The target is single-stranded DNA-binding protein.

Target sequence: MAGINKVILVGNLGQKPEIKYATNGNAITNLSIATSESWTDRATGQKQEKTEWHRVSVFGKLAEIIGQYCDKGSKLYVEGKLQTRKWQDQSGADRYTTEVVVSGFGGTIQMLDSRNTAGASTPAPQQQQAAPQSAPIQQSQTPVADPITPVDNSGFDDDIPF

Starting minibinder sequence: SPAEMLEDLQNAALRLLFEFQDLIKKMEKAGDTDVDVIKRAYAMLEKFLAENGLADDEDAREIHAEARALMEKMIAKYQQ

Predicted structure:
């Protein structure tokens, strides 16, 4: 093995996951996950927040579970790896998409927010993680700024304008 | 590990099948179906399977068959 390819995310779903099945029963669920960082601006003394959106593809049995039990705003712990896929758009041009892939080998997803979804709008940093087991996370939540909201549809299978 | 690599390749093939289906859906919605683009997209999936040694893999063969059936259906529908 020539290196390490590991991504760890703790964040909130931007929209309800969609499960897709092939004829042979193999499943994929595509996720758009928001992560936020906050800090105090030294010049103004005010809290600032930055949100990043991540493409995550989940395969196999885990895809079925996540697609079935998660909804917009669900908080997830994700371990996966980066992969870049090539696909062809409607004009016949090659396109490349980089995403986090979660599968049975080396990947983990845990649902951190069972059904109370107020965490995305919580003003103070919360340390209430459903699985305290060793998940290294970005430990920032904005105290109130804006709720985490996706800026696109994250339709990896239905709508990839790239 | 070899098992992890195989799973990654099978998942990539599955993703390519769904990309192919989405491409066709978008073309039909736009009313601008181009059989040559469909053939090239199918060829991309077929090339991926061949280059990665998946020709004899059961999951990959099923994915290939599904893509081939869809491609042949689209050719019959739009190239007449």
């Amino acid at each position: 093995m020539a290196g390490i390819n590991k991504v760890i995310l703790v964040g909130n779903l931007g929209q309800k996951p969609e499960i897709k099945y092939a004829t042979n029963g193999n499943a994929i669920t595509n996720l758009s996950i928001a992560t936020s960082e906050s800090w105090t601006d030294r010049a103004t003394g005010q809290k600032q927040e930055k949100t990043e959106w991540h493409r995550v593809s989940v395969f196999g049995k885990l895809a079925e579970i996540i697609g079935q039990y998660c909804d917009k705003g669900s908080k997830l712990y994700v371990e996966g790896k980066l992969q870049t896929r090539k696909w062809q758009d409607q004009s016949g041009a090659d396109r490349y998409t980089t995403e986090v892939v979660v599968s049975g080998f080396g990947g983990t997803i845990q649902m951190l927010d069972s059904r109370n979804t107020a965490g995305a709008s919580t003003p103070a940093p919360q340390q209430q993680q459903a699985a305290p087991q060793s998940a290294p996370i970005q430990q920032s939540q904005t105290p109130v700024a804006d709720p985490i909201t996706p800026v696109d549809n994250s339709g990896f299978d239905d709508d990839i304008p790239f | 590990s070899p098992a992890e690599m195989l799973e990654d390749l099978q998942n990539a093939a599955l993703r390519l099948l769904f990309e192919f289906q989405d491409l066709i859906k978008k073309m039909e919605k736009a009313g601008d179906t181009d059989v040559d683009v469909i053939k090239r997209a199918y060829a991309m999936l077929e090339k991926f399977l061949a280059e990665n040694g998946l020709a004899d893999d059961e999951d990959a063969r099923e994915i290939h068959a599904e893509a081939r059936a869809l491609m042949e259906k689209m050719i019959a529908k739009y190239q007449q």

Nothing here has been measured in the lab: all structures and effects on binding are a model's predictions.

## Design 1: E66->D

What happens when E66->D shortens an acidic side chain on helix 3 of the starting binder, the first template?

Prediction: The design is about as likely to bind, by the model. Aspartate loses glutamate's packing against target T23 but keeps the hydrogen bonds to that residue, including to its backbone. Those bonds may matter more than the packing. The template keeps E66.

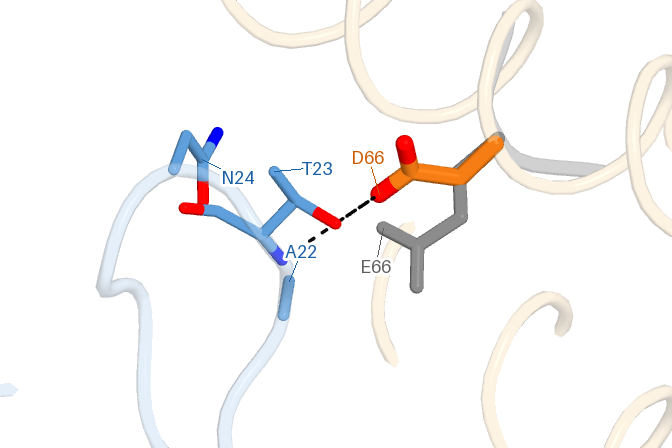
E66->D beside target A22, T23 and N24, with the old side chain gray, the new one orange and target residues blue. In every panel, a dashed line is a polar contact in that particular model; some don't hold up in repeat predictions, and the text doesn't count them.

## Design 2: D22->V

How does the binder fare with D22->V on helix 1?

Prediction: The model finds it less likely to bind. D22 forms a salt bridge with target K20, which uncharged valine cannot do. The variant has no reliable placement on the target, so loss of that bridge is only a plausible cause.

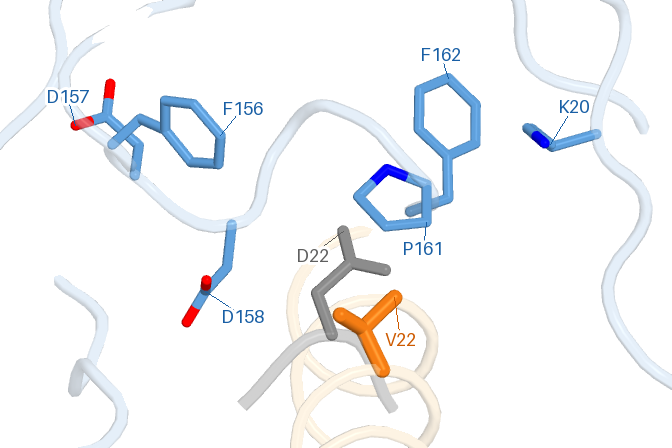
D22->V with target K20 and nearby residues including D158, P161 and F162.

## Design 3: E19->D

What does E19->D, which removes one methylene from an acid on helix 1, do?

Prediction: Binding becomes far more likely, by the model. Both acids form a salt bridge with target R85 and lie against target W87, but aspartate also packs against R85. Elsewhere, binder K26 and A41 gain contact with target Q90 and Q88, respectively, while binder A3 leaves target F105. The shorter acid may let this part of the binder sit closer. E19->D enters the template.

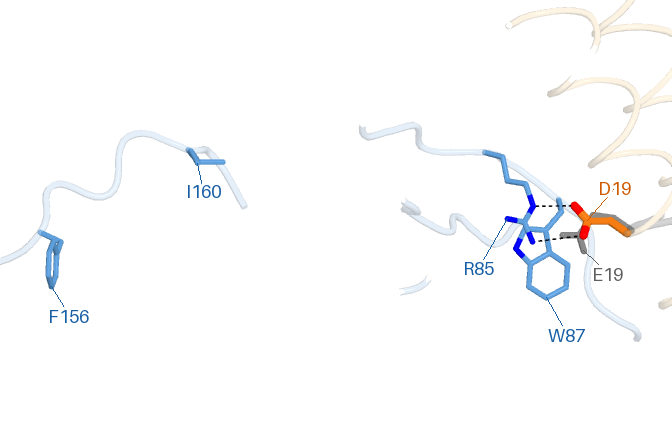
E19->D with target R85, W87, F156 and I160.

## Design 4: E66->T

What follows when E66->T puts a small, neutral polar residue on helix 3?

Prediction: This design is less likely to bind than the new template, according to the model. Glutamate's hydrogen bonds to target T23 give way to a glancing contact. Binder E62 also loses its hydrogen bond to target N24, and binder L14 its contact with target F59. Threonine's hydroxyl seems a poor substitute for the carboxylate.

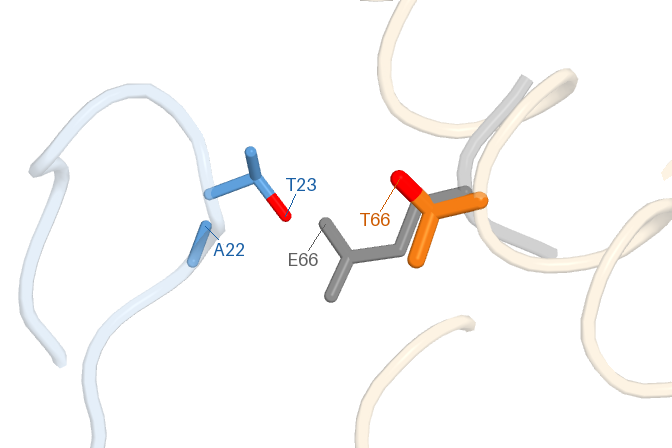
E66->T next to target A22 and T23.

## Design 5: E66->Y

And if E66->Y places an aromatic ring there?

Prediction: By the model, the binder is far less likely to bind. Tyrosine rests against target T23 but makes none of glutamate's hydrogen bonds. Farther away, binder K26 loses its contacts with target Q90, and binder A41 with target Q88, suggesting that the bulky ring shifts how the binder sits.

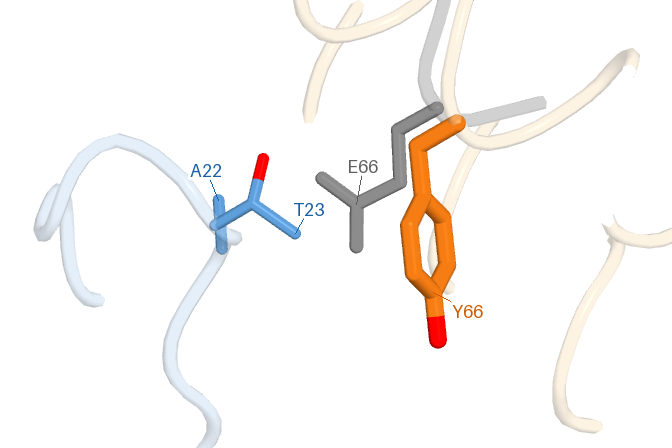
E66->Y next to target A22 and T23.

## Design 6: D22->P

What is the effect of D22->P within helix 1?

Prediction: Modelled binding is far less likely. Proline cannot reproduce aspartate's salt bridge to target K20, and it lacks the backbone NH that helps hold a helix together. Helix distortion could add to the cost of losing the charge, although the variant's position is too uncertain to read contacts from.

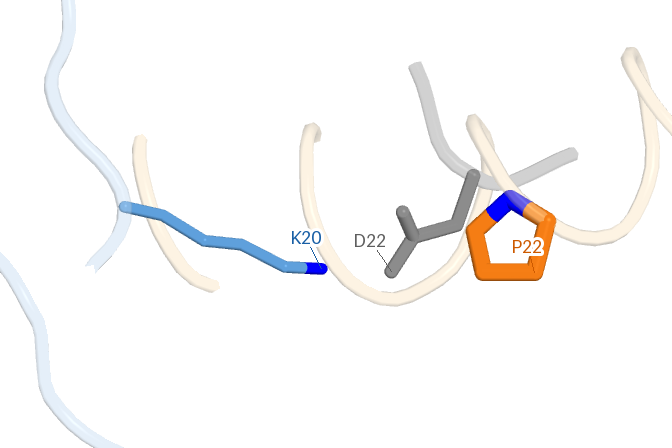
D22->P near target K20, with the variant laid onto the template's pose.

## Design 7: E66->M

How does E66->M, a flexible nonpolar replacement on helix 3, compare?

Prediction: It leaves the design less likely to bind, by the model. Methionine lies against target A22 and T23 without glutamate's hydrogen bonds, and contacts around target D89 and Q90 rearrange. Of the replacements at position 66, only aspartate retains those bonds and matches its template, which points to a preference for a carboxylate. E66 stays.

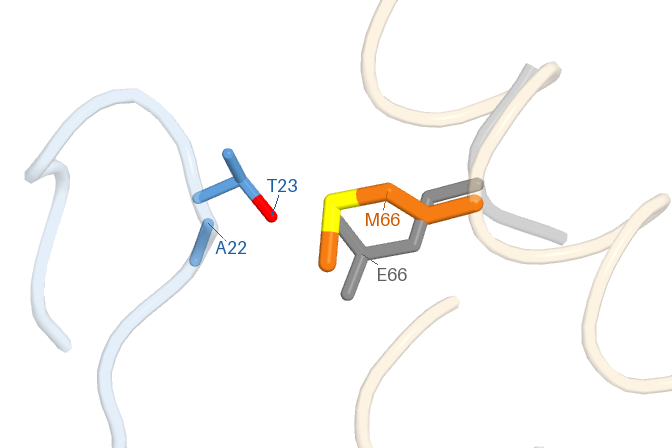
E66->M alongside target A22 and T23.

## Design 8: D8->Q

What comes of removing a charge from helix 1 with D8->Q?

Prediction: The model sees about the same likelihood of binding. The salt bridge from D8 to target K81 disappears, and glutamine only brushes target K81 and Q83. That bridge appears to contribute little in this template, perhaps because water competes well for exposed charges. The mutation is not kept.

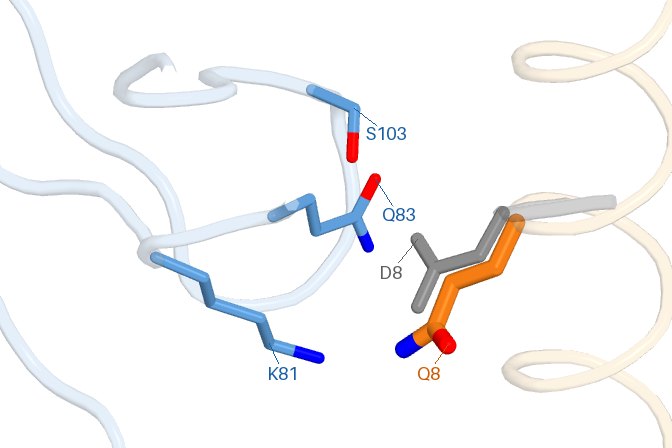
D8->Q with target K81, Q83 and S103.

## Design 9: A12->R

What if A12->R adds a long, positive side chain to helix 1?

Prediction: The design is more likely to bind, by the model. Alanine has no consistent contact with the target, whereas arginine reaches target Q83 and packs against it. Binder D8 gains a hydrogen bond to the same glutamine, and binder R15 and D22 meet target F162 and P161, respectively. These additions seem to outweigh a lost hydrogen bond from binder E7 to the backbone of target G104. The template now carries E19->D + A12->R.

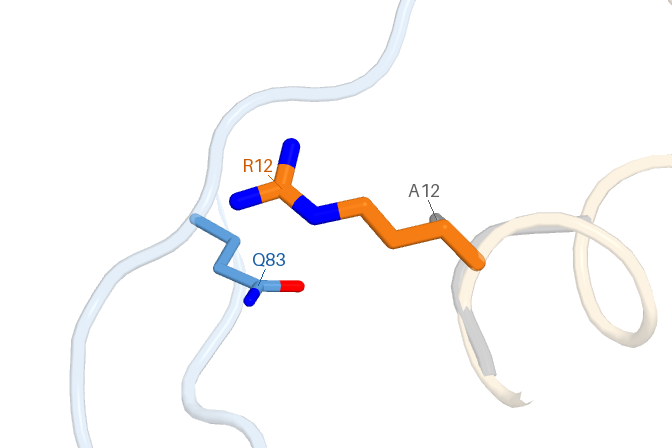
A12->R beside target Q83.

## Design 10: N11->L

How does N11->L, trading an amide on helix 1 for a hydrocarbon of similar size, turn out?

Prediction: The computed result is a design less likely to bind. Asparagine and leucine both sit against target F59, so the contacts do not explain the difference. The template retains N11.

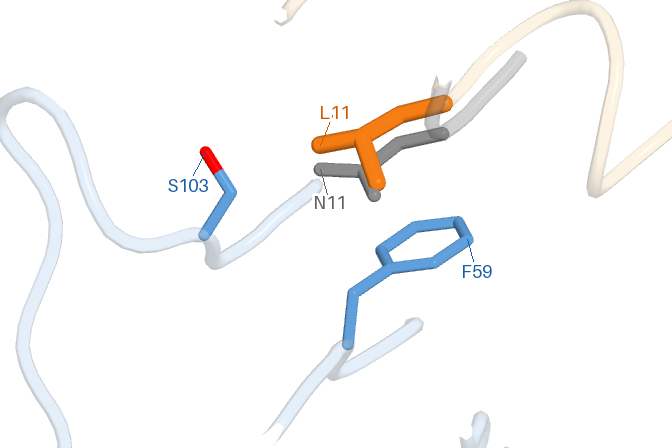
N11->L with target F59 and S103.

## Design 11: R15->K

What happens when R15->K exchanges one positive residue for another on helix 1?

Prediction: Lysine makes binding less likely, in the model. It preserves arginine's hydrogen bonds to target N30 and S57, the salt bridge to target E99 and the packing against target I28 and R85. It does not touch target F59 or F162, however, and binder D22 loses contact with target P161. Arginine's broad, flat guanidinium group probably supplies packing that charge alone cannot replace.

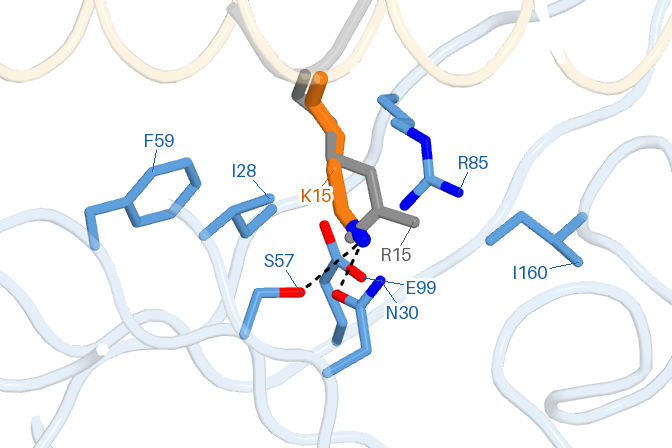
R15->K among target I28, N30, S57, F59, R85 and E99.

## Design 12: K26->M

What does K26->M, keeping a long side chain on helix 1 but dropping its charge, do?

Prediction: The modelled chance of binding is essentially unchanged. Methionine lies against target Q90 as lysine does, though the backbone hydrogen bond to Q90 is gone, as are contacts from binder R15 and D22 to the target's last two residues. The charge seems dispensable here, but with no gain the template keeps K26.

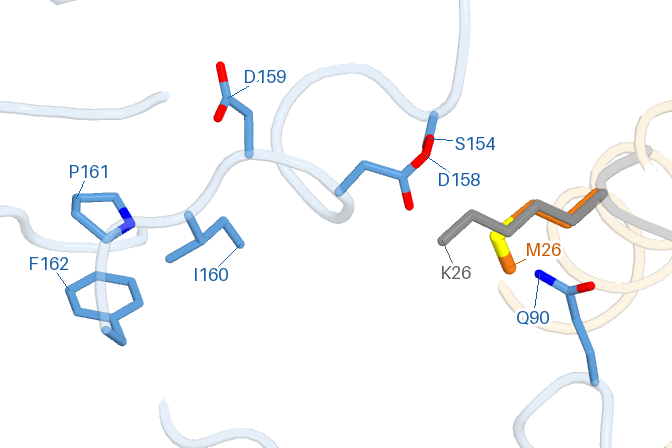
K26->M with target Q90 and the stretch from D158 to F162.

## Design 13: L23->Y

How does the interface respond to a larger residue on helix 1, L23->Y?

Prediction: The model rates this variant less likely to bind. Leucine touches target D89 and Q90, while tyrosine hydrogen-bonds to Q90 and packs against target Q90, I160 and F162. Other contacts with the target's tail also form, but binder D19 loses its packing against target R85 and W87, and binder R15 against F162. The extra contacts may not repay the disturbance around D19.

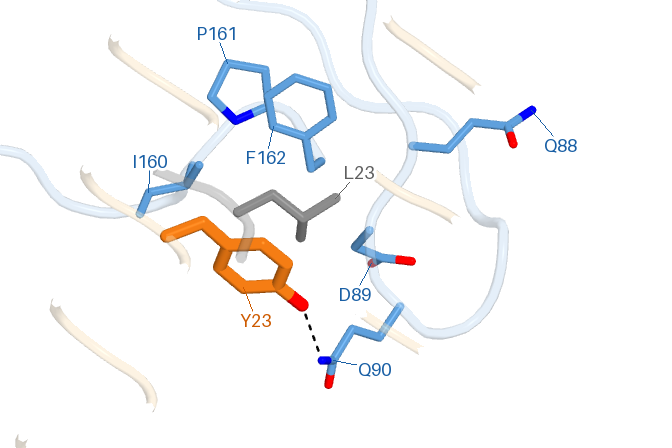
L23->Y with target D89, Q90, I160 and F162.

## Design 14: F18->E

What results from F18->E, an acid in place of a ring on helix 1?

Prediction: The binder is far less likely to bind, by the model. F18 nestles against target K20, Y21, A22 and I28, and no dependable pose emerges with glutamate. Despite the nearby lysine, this patch probably needs a broad nonpolar surface, and burying a charge there would be costly.

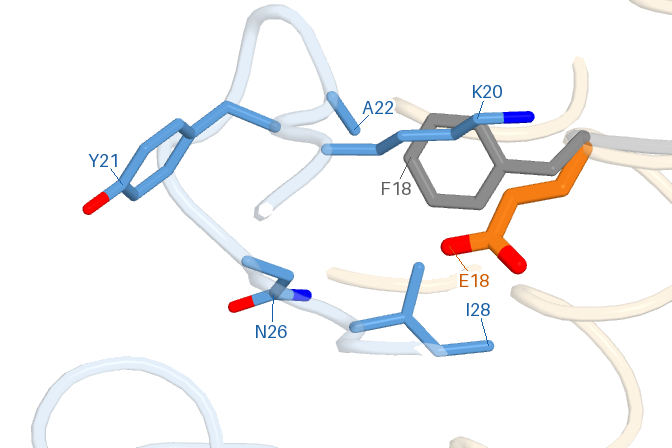
F18->E near target K20, Y21, A22, N26 and I28, with the variant laid onto the template's pose.

## Design 15: M27->V

What about a shorter, branched residue on helix 1, M27->V?

Prediction: Binding is about as likely as before, the model indicates. Methionine packs against target Q90, which valine only grazes. Binder K26 also loses its packing there, while binder R40 gains a hydrogen bond to the backbone of target G92. These changes may be minor or may offset each other. M27 remains.

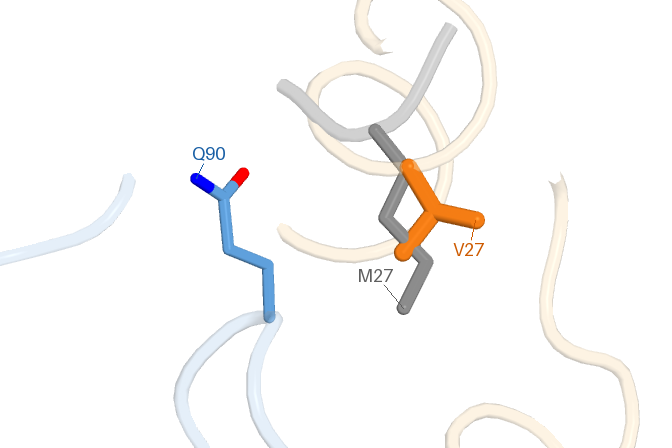
M27->V beside target Q90.

## Design 16: A41->L

What does added nonpolar bulk on helix 2, through A41->L, bring?

Prediction: The result is less likely to bind, by the model. Leucine contacts target Q88, just as alanine does, and finds no new partner. Meanwhile binder R15, D19 and D22 lose packing against target F162, W87 and P161, respectively. The larger side chain may nudge helix 1 out of position.

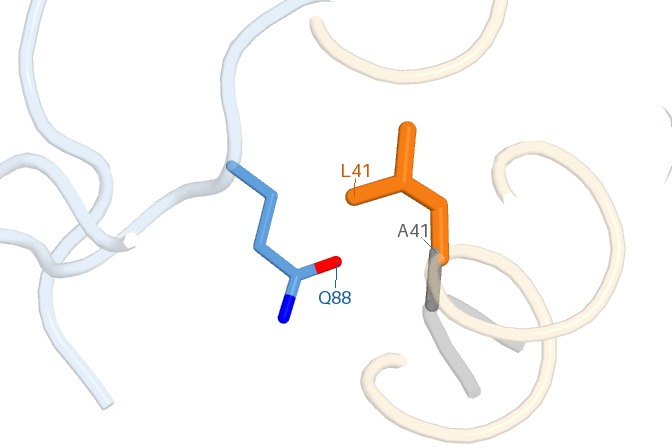
A41->L beside target Q88.

## Design 17: M44->E

How does the design fare when M44->E puts an acid on helix 2?

Prediction: It is more likely to bind, according to the model. Methionine lies across target K86, W87 and Q88, whereas glutamate keeps the Q88 contact and forms a salt bridge with K86. Binder R40 gains a salt bridge to target D94 and a hydrogen bond to the backbone of target G92, though binder A41 leaves Q88. R40 also comes near the positive K86, and the new acid may ease their repulsion. M44->E joins the template.

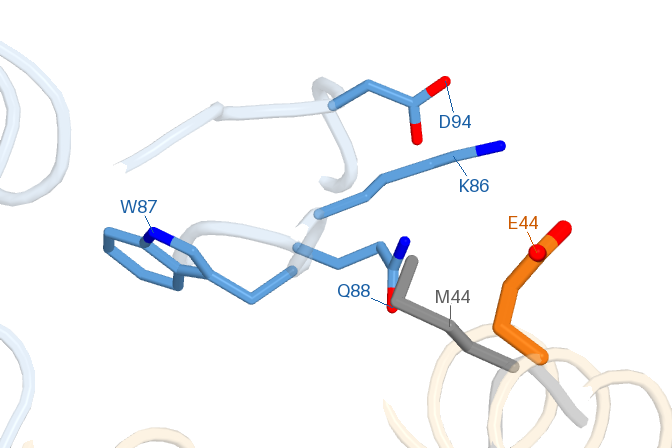
M44->E with target K86, W87, Q88 and D94.

## Design 18: E44->L

What if E44->L makes that position nonpolar again?

Prediction: With leucine, the model makes binding less likely. It packs against target K86 and W87 but cannot form the salt bridge. Binder R40 loses its bridge to target D94, and binder K26 a hydrogen bond to the backbone of target D158. Since methionine and leucine both trail glutamate, charge pairing seems to suit this site better than nonpolar contact. E44 stays.

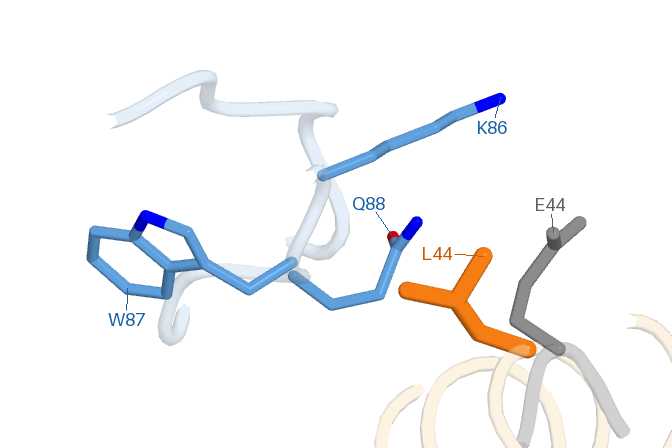
E44->L with target K86, W87 and Q88.

## The overall picture

The best design of the series carries E19->D + A12->R + M44->E. By the model, it is far more likely to bind than the starting binder, and its interface is predicted with confidence.

Its sequence: SPAEMLEDLQNRALRLLFDFQDLIKKMEKAGDTDVDVIKRAYAELEKFLAENGLADDEDAREIHAEARALMEKMIAKYQQ

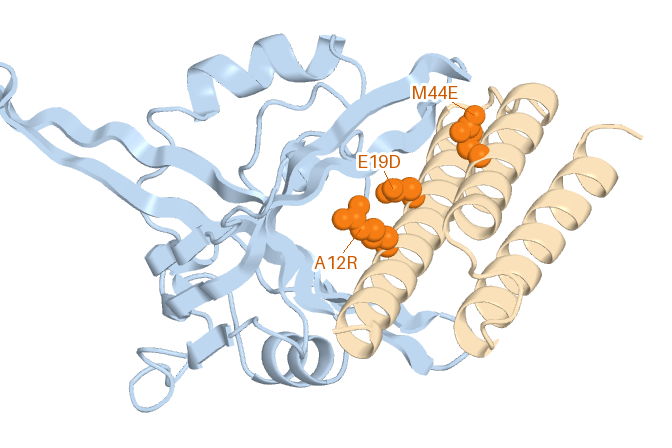
The whole complex, with the target pale blue, the binder pale orange and the side chains from E19->D + A12->R + M44->E as orange spheres.

What does this target want from a binder?

The predictions favor an interface centered on binder helix 1. At position 18 they favor a nonpolar ring against target K20, Y21, A22 and I28. At 15 they prefer arginine to lysine, apparently for its wider packing. Position 19 does best with a short acid beside target R85 and W87, position 22 with an acid facing target K20, and position 12 with an arginine that reaches target Q83.

The other helices add polar anchors: glutamate at binder position 44 pairs with target K86, and either acid at binder position 66 hydrogen-bonds to target T23. Binder positions 8, 26 and 27 each tolerate the one substitution tried.

In the binder, the predictions argue against an acid at 18, valine or proline at 22, nonpolar residues at 44 and uncharged ones at 66. They also disfavor leucine at 11 and added bulk at 23 or 41, where larger side chains come with lost packing between binder D19 and target W87.